The target was a sensor histidine kinase from Corynebacterium.

Target sequence: TPRRTLPEQVRALAQSAQDRQRALGEPLEVQVNVVDVVGPAAEVVERVVREGLSNVVRHAHASKAVVTVDKLGDTVTVDVFDNGRGMSGKEGFGLRGLRARVEEAGGELSVEGNVLAATLPIQRKEAP

Starting nanobody, numbered sequentially along the chain: EVQLQESGGGLVQAGGSLRLSCAASGRSISLLTMGWFRQAPGKEREFVAEISRSGGSTYYADSVKGRFTISRDNAKNTVYLQMNSLKPEDTAVYYCAASDYDDPLMDYWGQGTQVTVSS

The two are predicted to dock like this:
């Protein structure tokens, strides 16, 4: 059975977040704007989306989140925004591990307020 | 690959109790966040309960708080949902779910077990 494409996986993650928050009485709308990305970059993008949505459901008390994945030339950008109370400024174990993963793939991770964002090359290879 | 198999569903009268089981294979549930979801005919699947990898945190949908209890038995690699004071609106297919991460977003799903509560 083929694996889900990146857009299919991101939509599944968004749906899971919405379902959980609705059941808890804290409804969340997650808007998804995701282009397909294939290859090793897609796995890193999925991890960024997952960490961002996990933070939203655990901490932000948000009513809306927006996940955006786009391609600009050979670079992928991924952003997870929420309208909640934002990050407290300290990276936990999840964000530190994610930053290392993104940097290993040749990218950068940033966390500012209500946005978790990354950029990385589409076809980054491990060092030869 | 994690595989999940639910059991314990059936027909029960309102006010009754039922215990669902979810046997996991492929990985120890001590490494997984585990949860239960349900889907009634014609409705969207909804969250029911969740237990963290450590077992220290549990979360319940408002509609089941005080009536349902999620628990785990790591030795049997099994998660349970004890359902008490059942109501007709609890009628649904119940799904076990799990996540690789210590977060609430689920990666793996079982096939489901039917629970029918008659009035």
């Amino acid at each position: 059975t083929p694996r889900r494409t990146l857009p299919e996986q991101v939509r599944a993650l968004a749906q899971s977040a919405q379902d959980r928050q609705r059941a808890l009485g804290e409804p969340l709308e997650v808007q998804v704007n995701v282009v397909d990305v294939v290859g090793p970059a897609a796995e890193v993008v999925e991890r960024v989306v997952r960490e961002g949505l996990s933070n939203v459901v655990r901490h932000a008390h948000a009513s809306k989140a927006v996940v955006t994945v786009d391609k600009l030339g050979d670079t992928v950008t991924v952003d997870v925004f929420d309208n909640g109370r934002g990050m407290s400024g300290k990276e936990g174990f999840g964000l530190r591990g994610l930053r290392a993963r993104v940097e290993e793939a040749g990218g950068e991770l940033s966390v500012e307020g209500n946005v978790l964002a990354a950029t990385l090359p589409i076809q980054r290879k491990e060092a030869p | 690959e994690v595989q999940l198999q639910e059991s314990g569903g059936g027909l029960v009268q309102a006010g009754g109790s039922l215990r669902l089981s979810c046997a996991a294979s492929g990985r120890s549930i001590s490494l997984l966040t585990m949860g239960w979801f349900r889907q009634a005919p014609g409705k969207e699947r909804e969250f029911v309960a969740e237990i963290s990898r450590s077992g220290g945190s549990t979360y319940y949908a408002d509609s089941v708080k005080g009536r349902f209890t999620i628990s785990r038995d790591n030795a049997k690699n099994t998660v349970y949902l004890q359902m008490n004071s059942l109501k007709p609106e609890d009628t649904a297919v119940y799904y076990c779910a799990a996540s690789d991460y210590d977060d609430p977003l689920m990666d793996y799903w079982g096939q489901g077990t039917q629970v029918t509560v008659s009035s």

Every structure and every change in binding described here was a prediction, not a measurement.

## Step 1: Positions 103 and 104

We began in the binder's CDR3 loop, changing aspartate 103 to glutamine and proline 104 to leucine. The pair was computed to be unfavorable. Asp103 had formed a salt bridge with the target's Arg50, while Pro104 had rested against its Arg20, Val57 and Arg58. The variant could not be placed reliably, but losing a charge and loosening the loop were both plausible costs.

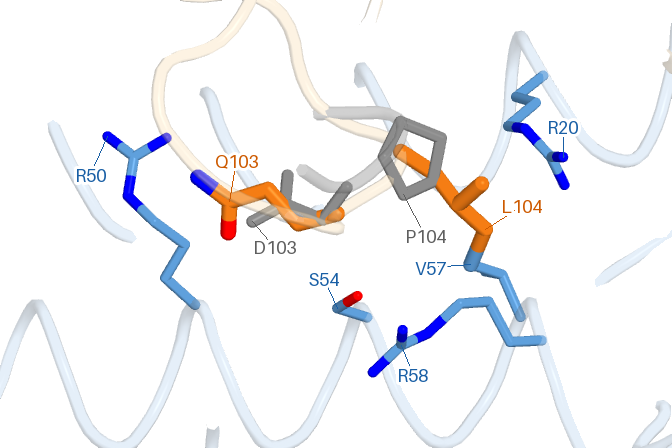
Binder Gln103 and Leu104 near target Arg20, Arg50 and Arg58, with old side chains gray, new ones orange and target residues blue. Each close-up shows one of several predicted models, with close polar atoms joined by dashes; the description keeps to bonds found in a majority of the models.

## Step 2: Positions 104 and 106

Back on the starting design, proline 104 to glutamate and methionine 106 to threonine were computed to be strongly unfavorable. The binder's Met106 had only grazed target Ser16, which put more suspicion on the loss of proline's compact, nonpolar ring. With the binding geometry uncertain, that remained an inference.

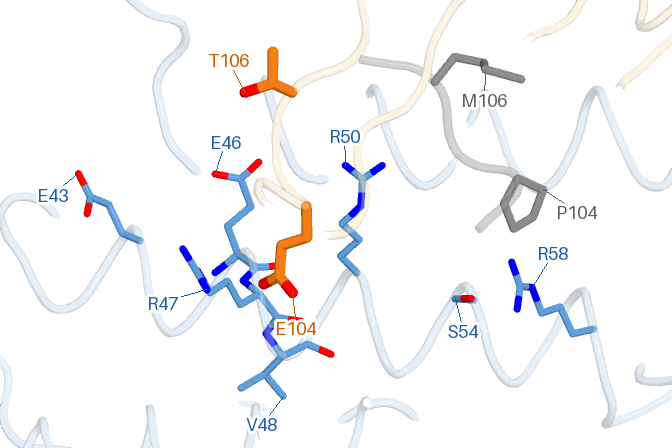
Binder Glu104 and Thr106, overlaid on the earlier pose, with target Arg47, Arg50 and Arg58.

## Step 3: Positions 33 and 101

Next came threonine 33 to asparagine in CDR1 and tyrosine 101 to aspartate in CDR3, together computed to be unfavorable. The binder's Thr33 had made no lasting contact, whereas its Tyr101 had lain against target Arg50, as aromatic rings often do with arginine. No dependable pose emerged to show which replacement mattered.

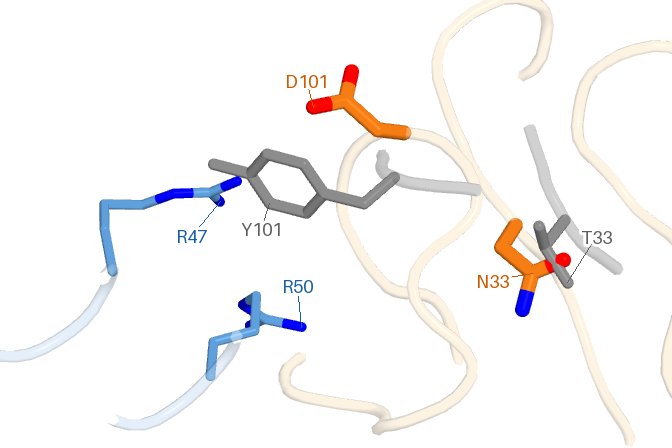
Binder Asp101 and Asn33, shown with target Arg47 and Arg50.

## Step 4: Positions 59 and 99

Changing tyrosine 59 to isoleucine in CDR2 and serine 99 to leucine in CDR3 was also computed to be unfavorable. Tyr59 had brushed the target's Arg20, and Ser99 had hydrogen-bonded to its Arg50. Leucine's side chain could not supply that bond, a possible explanation, although the new contacts were unresolved.

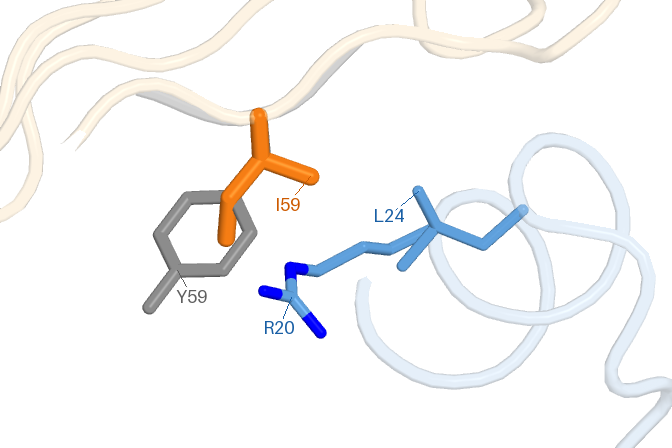
Binder Ile59, overlaid on the earlier pose, beside target Arg20 and Leu24.

## Step 5: Positions 101, 102 and 104

This step combined tyrosine 101 to methionine, aspartate 102 to asparagine and proline 104 to valine. The set was computed to be unfavorable. It removed the binder's tyrosine and proline rings and altered Asp102, whose backbone had hydrogen-bonded to target Arg58. Asparagine could in principle keep that bond, but the model found no convincing arrangement.

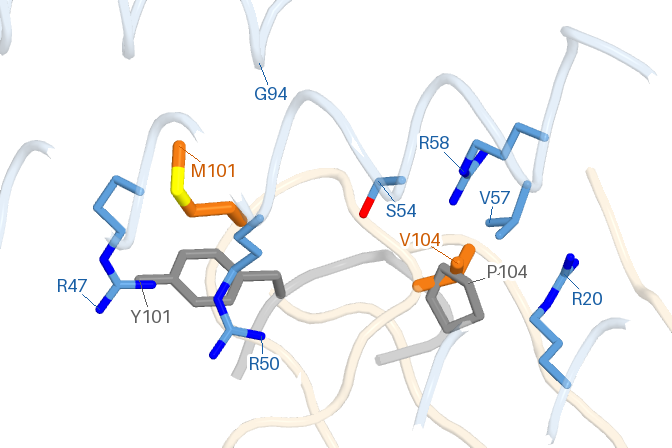
Binder Val104 and Met101 with target Arg20, Arg47, Arg50, Val57 and Arg58.

## Step 6: Positions 29 and 52

Isoleucine 29 to valine in CDR1, with serine 52 to tyrosine in CDR2, was computed to be favorable. Binder position 29 stayed off the target, but Tyr52 reached target Arg58, where serine had made no stable contact.

The binder's Glu50 and Leu105 also gained packing against target Arg20 and Ser54, respectively, while its Ser99 lost the bond to Arg50. The added packing may have outweighed that loss. This design became the current lead.

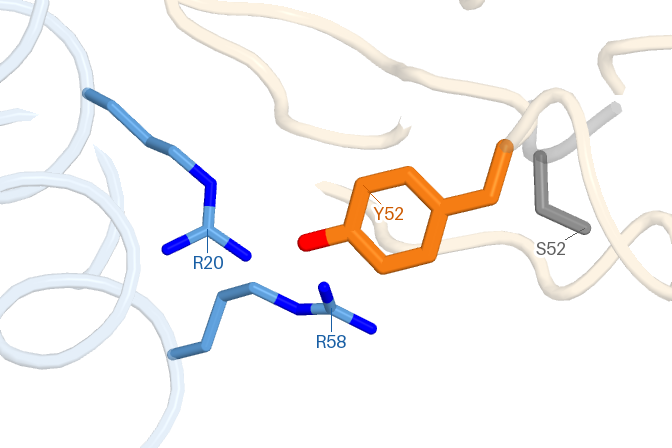
The replacement of binder Ser52 by tyrosine, with target Arg20 and Arg58.

## Step 7: Positions 52, 57 and 101

We then took tyrosine 52 to serine, serine 57 to threonine and tyrosine 101 to aspartate, a combination computed to be favorable. The binder gave up Tyr52's contact with target Arg58 and Tyr101's with Arg47 and Arg50, and none of the new residues touched the target consistently.

Binder Asp103 traded packing against target Ser54 for a hydrogen bond, and Pro104 settled against that serine. Binder Asp102 lost its bond to Arg58, and Glu50 its packing against Arg20. These contacts did not readily explain the gain, but all three replacements entered the current lead.

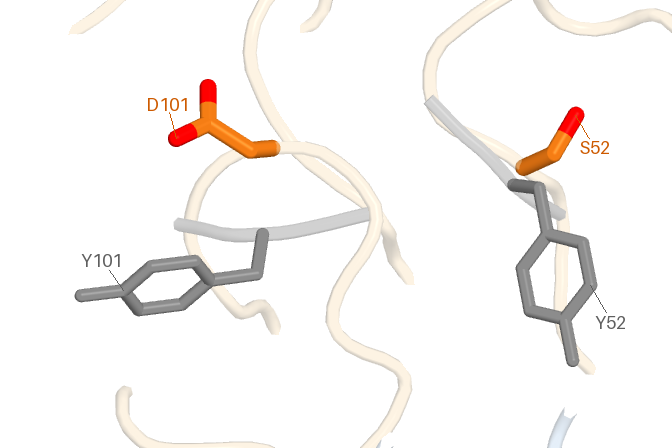
Binder Asp101 and Ser52, with the old binder overlaid on the new pose and no target residue close enough to draw.

## Step 8: Positions 101 and 105

Aspartate 101 to tyrosine and leucine 105 to tyrosine were computed to be strongly favorable. Tyr101 again lay against the target's Arg47 and Arg50. Leu105 had nestled among target Leu13, Ser16, Ala17 and Leu53. Tyr105 instead met Ala12, Leu13, Ser16 and Arg50, kept the backbone bond to Arg50, and added a hydrogen bond to Arg4. A ring tipped with a hydroxyl seemed well suited to this partly nonpolar patch with a polar edge.

The pose shifted too. Binder Glu50 gained a salt bridge with target Arg58, Tyr59 packed against Arg20, and Ser99 recovered its bond to Arg50. Binder Glu44 escaped the like charge of target Asp19, although Phe47 lost contact with Leu24 and Asp103 its bond to Ser54. Both tyrosines were carried into the current lead, with the credit shared.

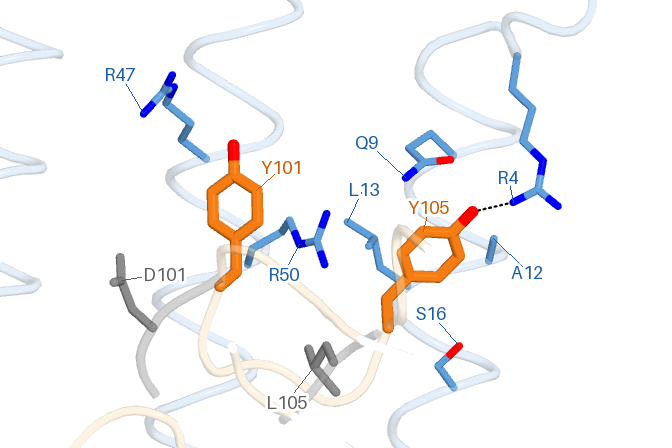
Binder Tyr105 and Tyr101 with target Arg4, Ala12, Leu13, Ser16, Arg47 and Arg50.

## Step 9: Positions 52 and 103

Serine 52 to arginine, paired with aspartate 103 to threonine, was computed to be strongly unfavorable. The binder's Ser52 had sat at the fringe of target Arg58, so arginine risked repulsion. Threonine also removed the charge behind Asp103's salt bridge to target Arg50. Either could have contributed, though no trustworthy pose was available.

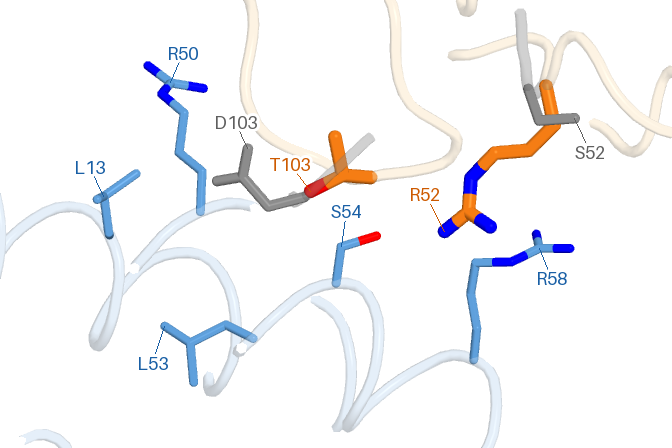
Binder Thr103 and Arg52 with target Arg50, Leu53, Ser54 and Arg58.

## Step 10: Positions 99 and 103

The current lead next received serine 99 to valine and aspartate 103 to serine. These were computed to be strongly unfavorable. Both original side chains had held the target's Arg50, one by a hydrogen bond and the other by a salt bridge. Giving up both interactions may explain why the variant had no well-defined placement.

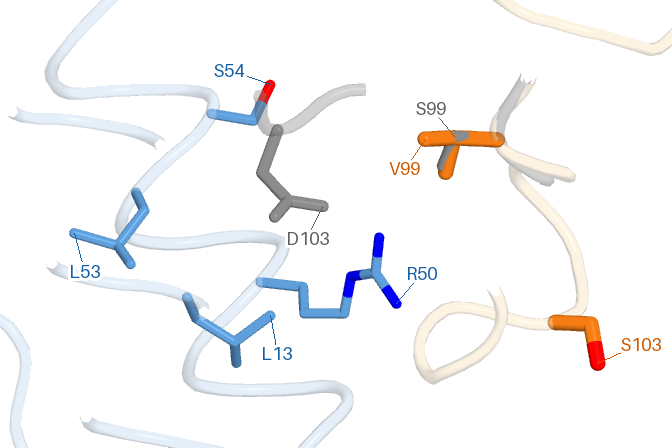
Binder Ser103 and Val99, overlaid on the earlier pose, with target Arg50, Leu53 and Ser54.

## Step 11: Positions 101 and 105

Tyrosine 101 to glycine and tyrosine 105 to leucine were computed to be unfavorable. Glycine lost the contacts with target Arg47 and Arg50, while leucine returned to its earlier patch without a bond to Arg4. The gains at binder Glu50, Tyr59 and Ser99 vanished, and Glu44 again approached target Asp19. This reversal supported the value of the tyrosines without separating their roles.

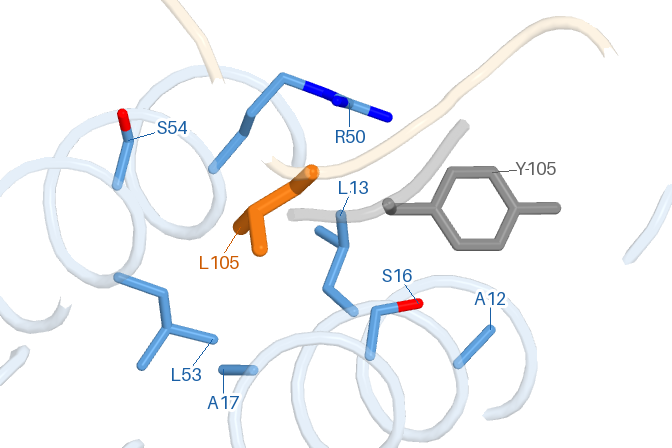
The replacement of binder Tyr105 by leucine, with target Leu13, Ser16, Ala17, Arg50 and Leu53.

## Step 12: Positions 33 and 105

Together, threonine 33 to aspartate and tyrosine 105 to threonine were computed to be strongly unfavorable. The binder's Thr33 had only skimmed target Arg58. At binder position 105, threonine was probably too short to cover target Ala12 and Leu13 and reach Arg4, though the pose was too uncertain to tell.

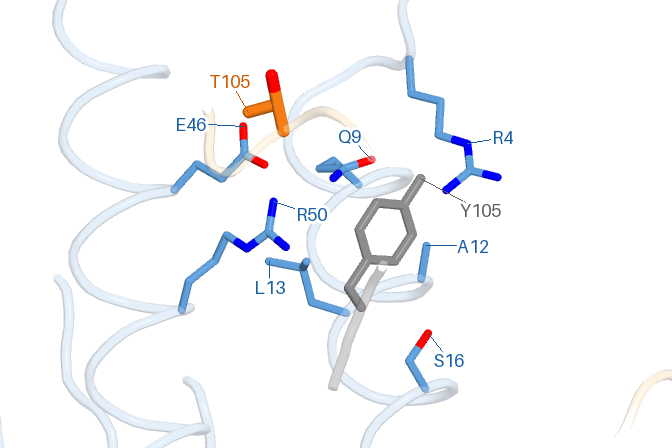
Binder Thr105, overlaid on the earlier pose, with target Arg4, Ala12, Leu13 and Ser16.

## Step 13: Positions 59 and 102

We changed tyrosine 59 to arginine and aspartate 102 to tyrosine, and the result was computed to be strongly unfavorable. Tyr59 had leaned on the target's Arg20 and Leu24, an awkward setting for another positive charge. Removing binder Asp102 might have eased repulsion from target Glu51, but no such benefit was evident, and the docking was unreliable.

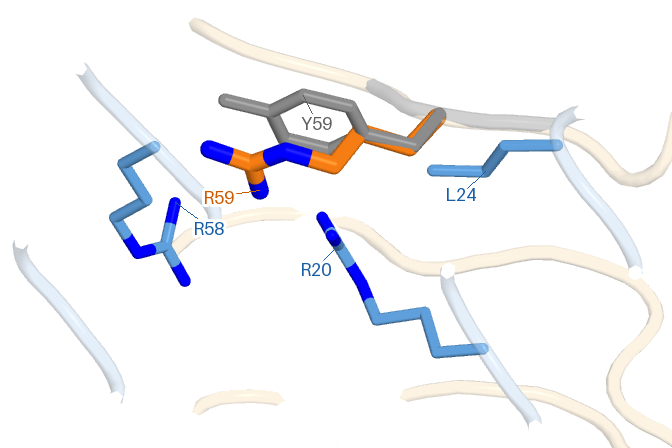
Binder Arg59, overlaid on the earlier pose, with target Arg20, Leu24 and Arg58.

## Step 14: Positions 101 and 107

Tyrosine 101 to tryptophan, with aspartate 107 to asparagine, was computed to be strongly unfavorable. The binder's Asp107 had formed a salt bridge to target Arg50, which neutral asparagine could not preserve. The larger ring might also have fitted poorly against target Arg47 and Arg50. Without a credible pose, the causes stayed entangled.

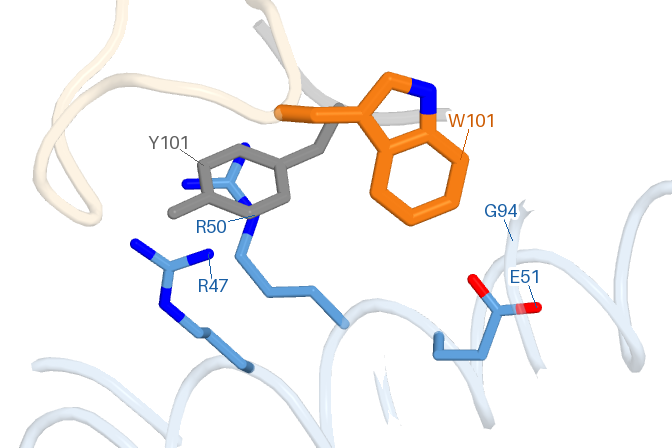
Binder Trp101, overlaid on the earlier pose, with target Arg47, Arg50 and Glu51.

## Step 15: Positions 33, 101 and 104

Threonine 33 to glutamate, tyrosine 101 to glycine and proline 104 to tyrosine were computed to be strongly unfavorable. Glu33 gained a salt bridge with the target's Arg58, and Tyr104 hydrogen-bonded to the backbone of its Leu13. However, binder position 104 left target Arg20, Gly101 made no lasting contact, and Ser99 and Asp102 lost their bonds to target Arg50 and Arg58. The new contacts apparently could not offset a disturbed CDR3.

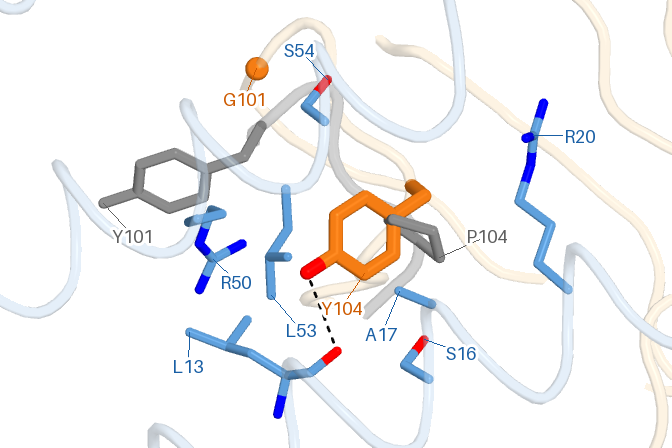
Binder Tyr104 and Gly101 with target Leu13, Ser16, Ala17, Arg20 and Arg50.

## What the predictions favored

The best design came from step 8. Relative to the start, it carried isoleucine 29 to valine, serine 57 to threonine and leucine 105 to tyrosine. It was computed to be strongly favorable overall, with a confidently modelled interface.

Final sequence: EVQLQESGGGLVQAGGSLRLSCAASGRSVSLLTMGWFRQAPGKEREFVAEISRSGGTTYYADSVKGRFTISRDNAKNTVYLQMNSLKPEDTAVYYCAASDYDDPYMDYWGQGTQVTVSS

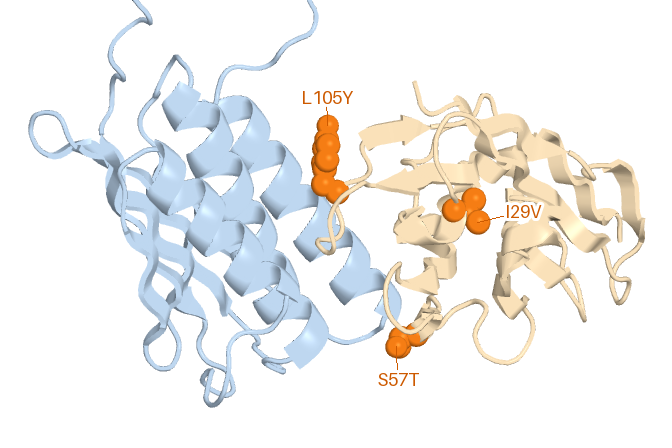
The final complex, with the target pale blue, the binder pale orange and side chains that differ from the start as orange spheres.

The predictions favored acidic and aromatic side chains against this arginine-rich, mostly helical surface. Target Arg50 was the hub, held by the binder's acidic Asp103 and Asp107, small polar Ser99 and aromatic Tyr101, although the last was dispensable in one background. Binder Pro104 supplied compact packing, and Tyr105 combined packing near target Leu13 with a hydrogen bond to Arg4.

Beyond CDR3, the binder's Glu50 paired with target Arg20 and Arg58, while its Phe47 and Tyr59 packed around Arg20. Binder Ala61 and the backbone of Asp62 met target Ala23.

Because replacements always came in groups, the cautions were provisional. The predictions argued against neutralizing the binder's aspartates around target Arg50, replacing its Pro104, shrinking its Tyr105, or adding positive charge opposite the target's arginines.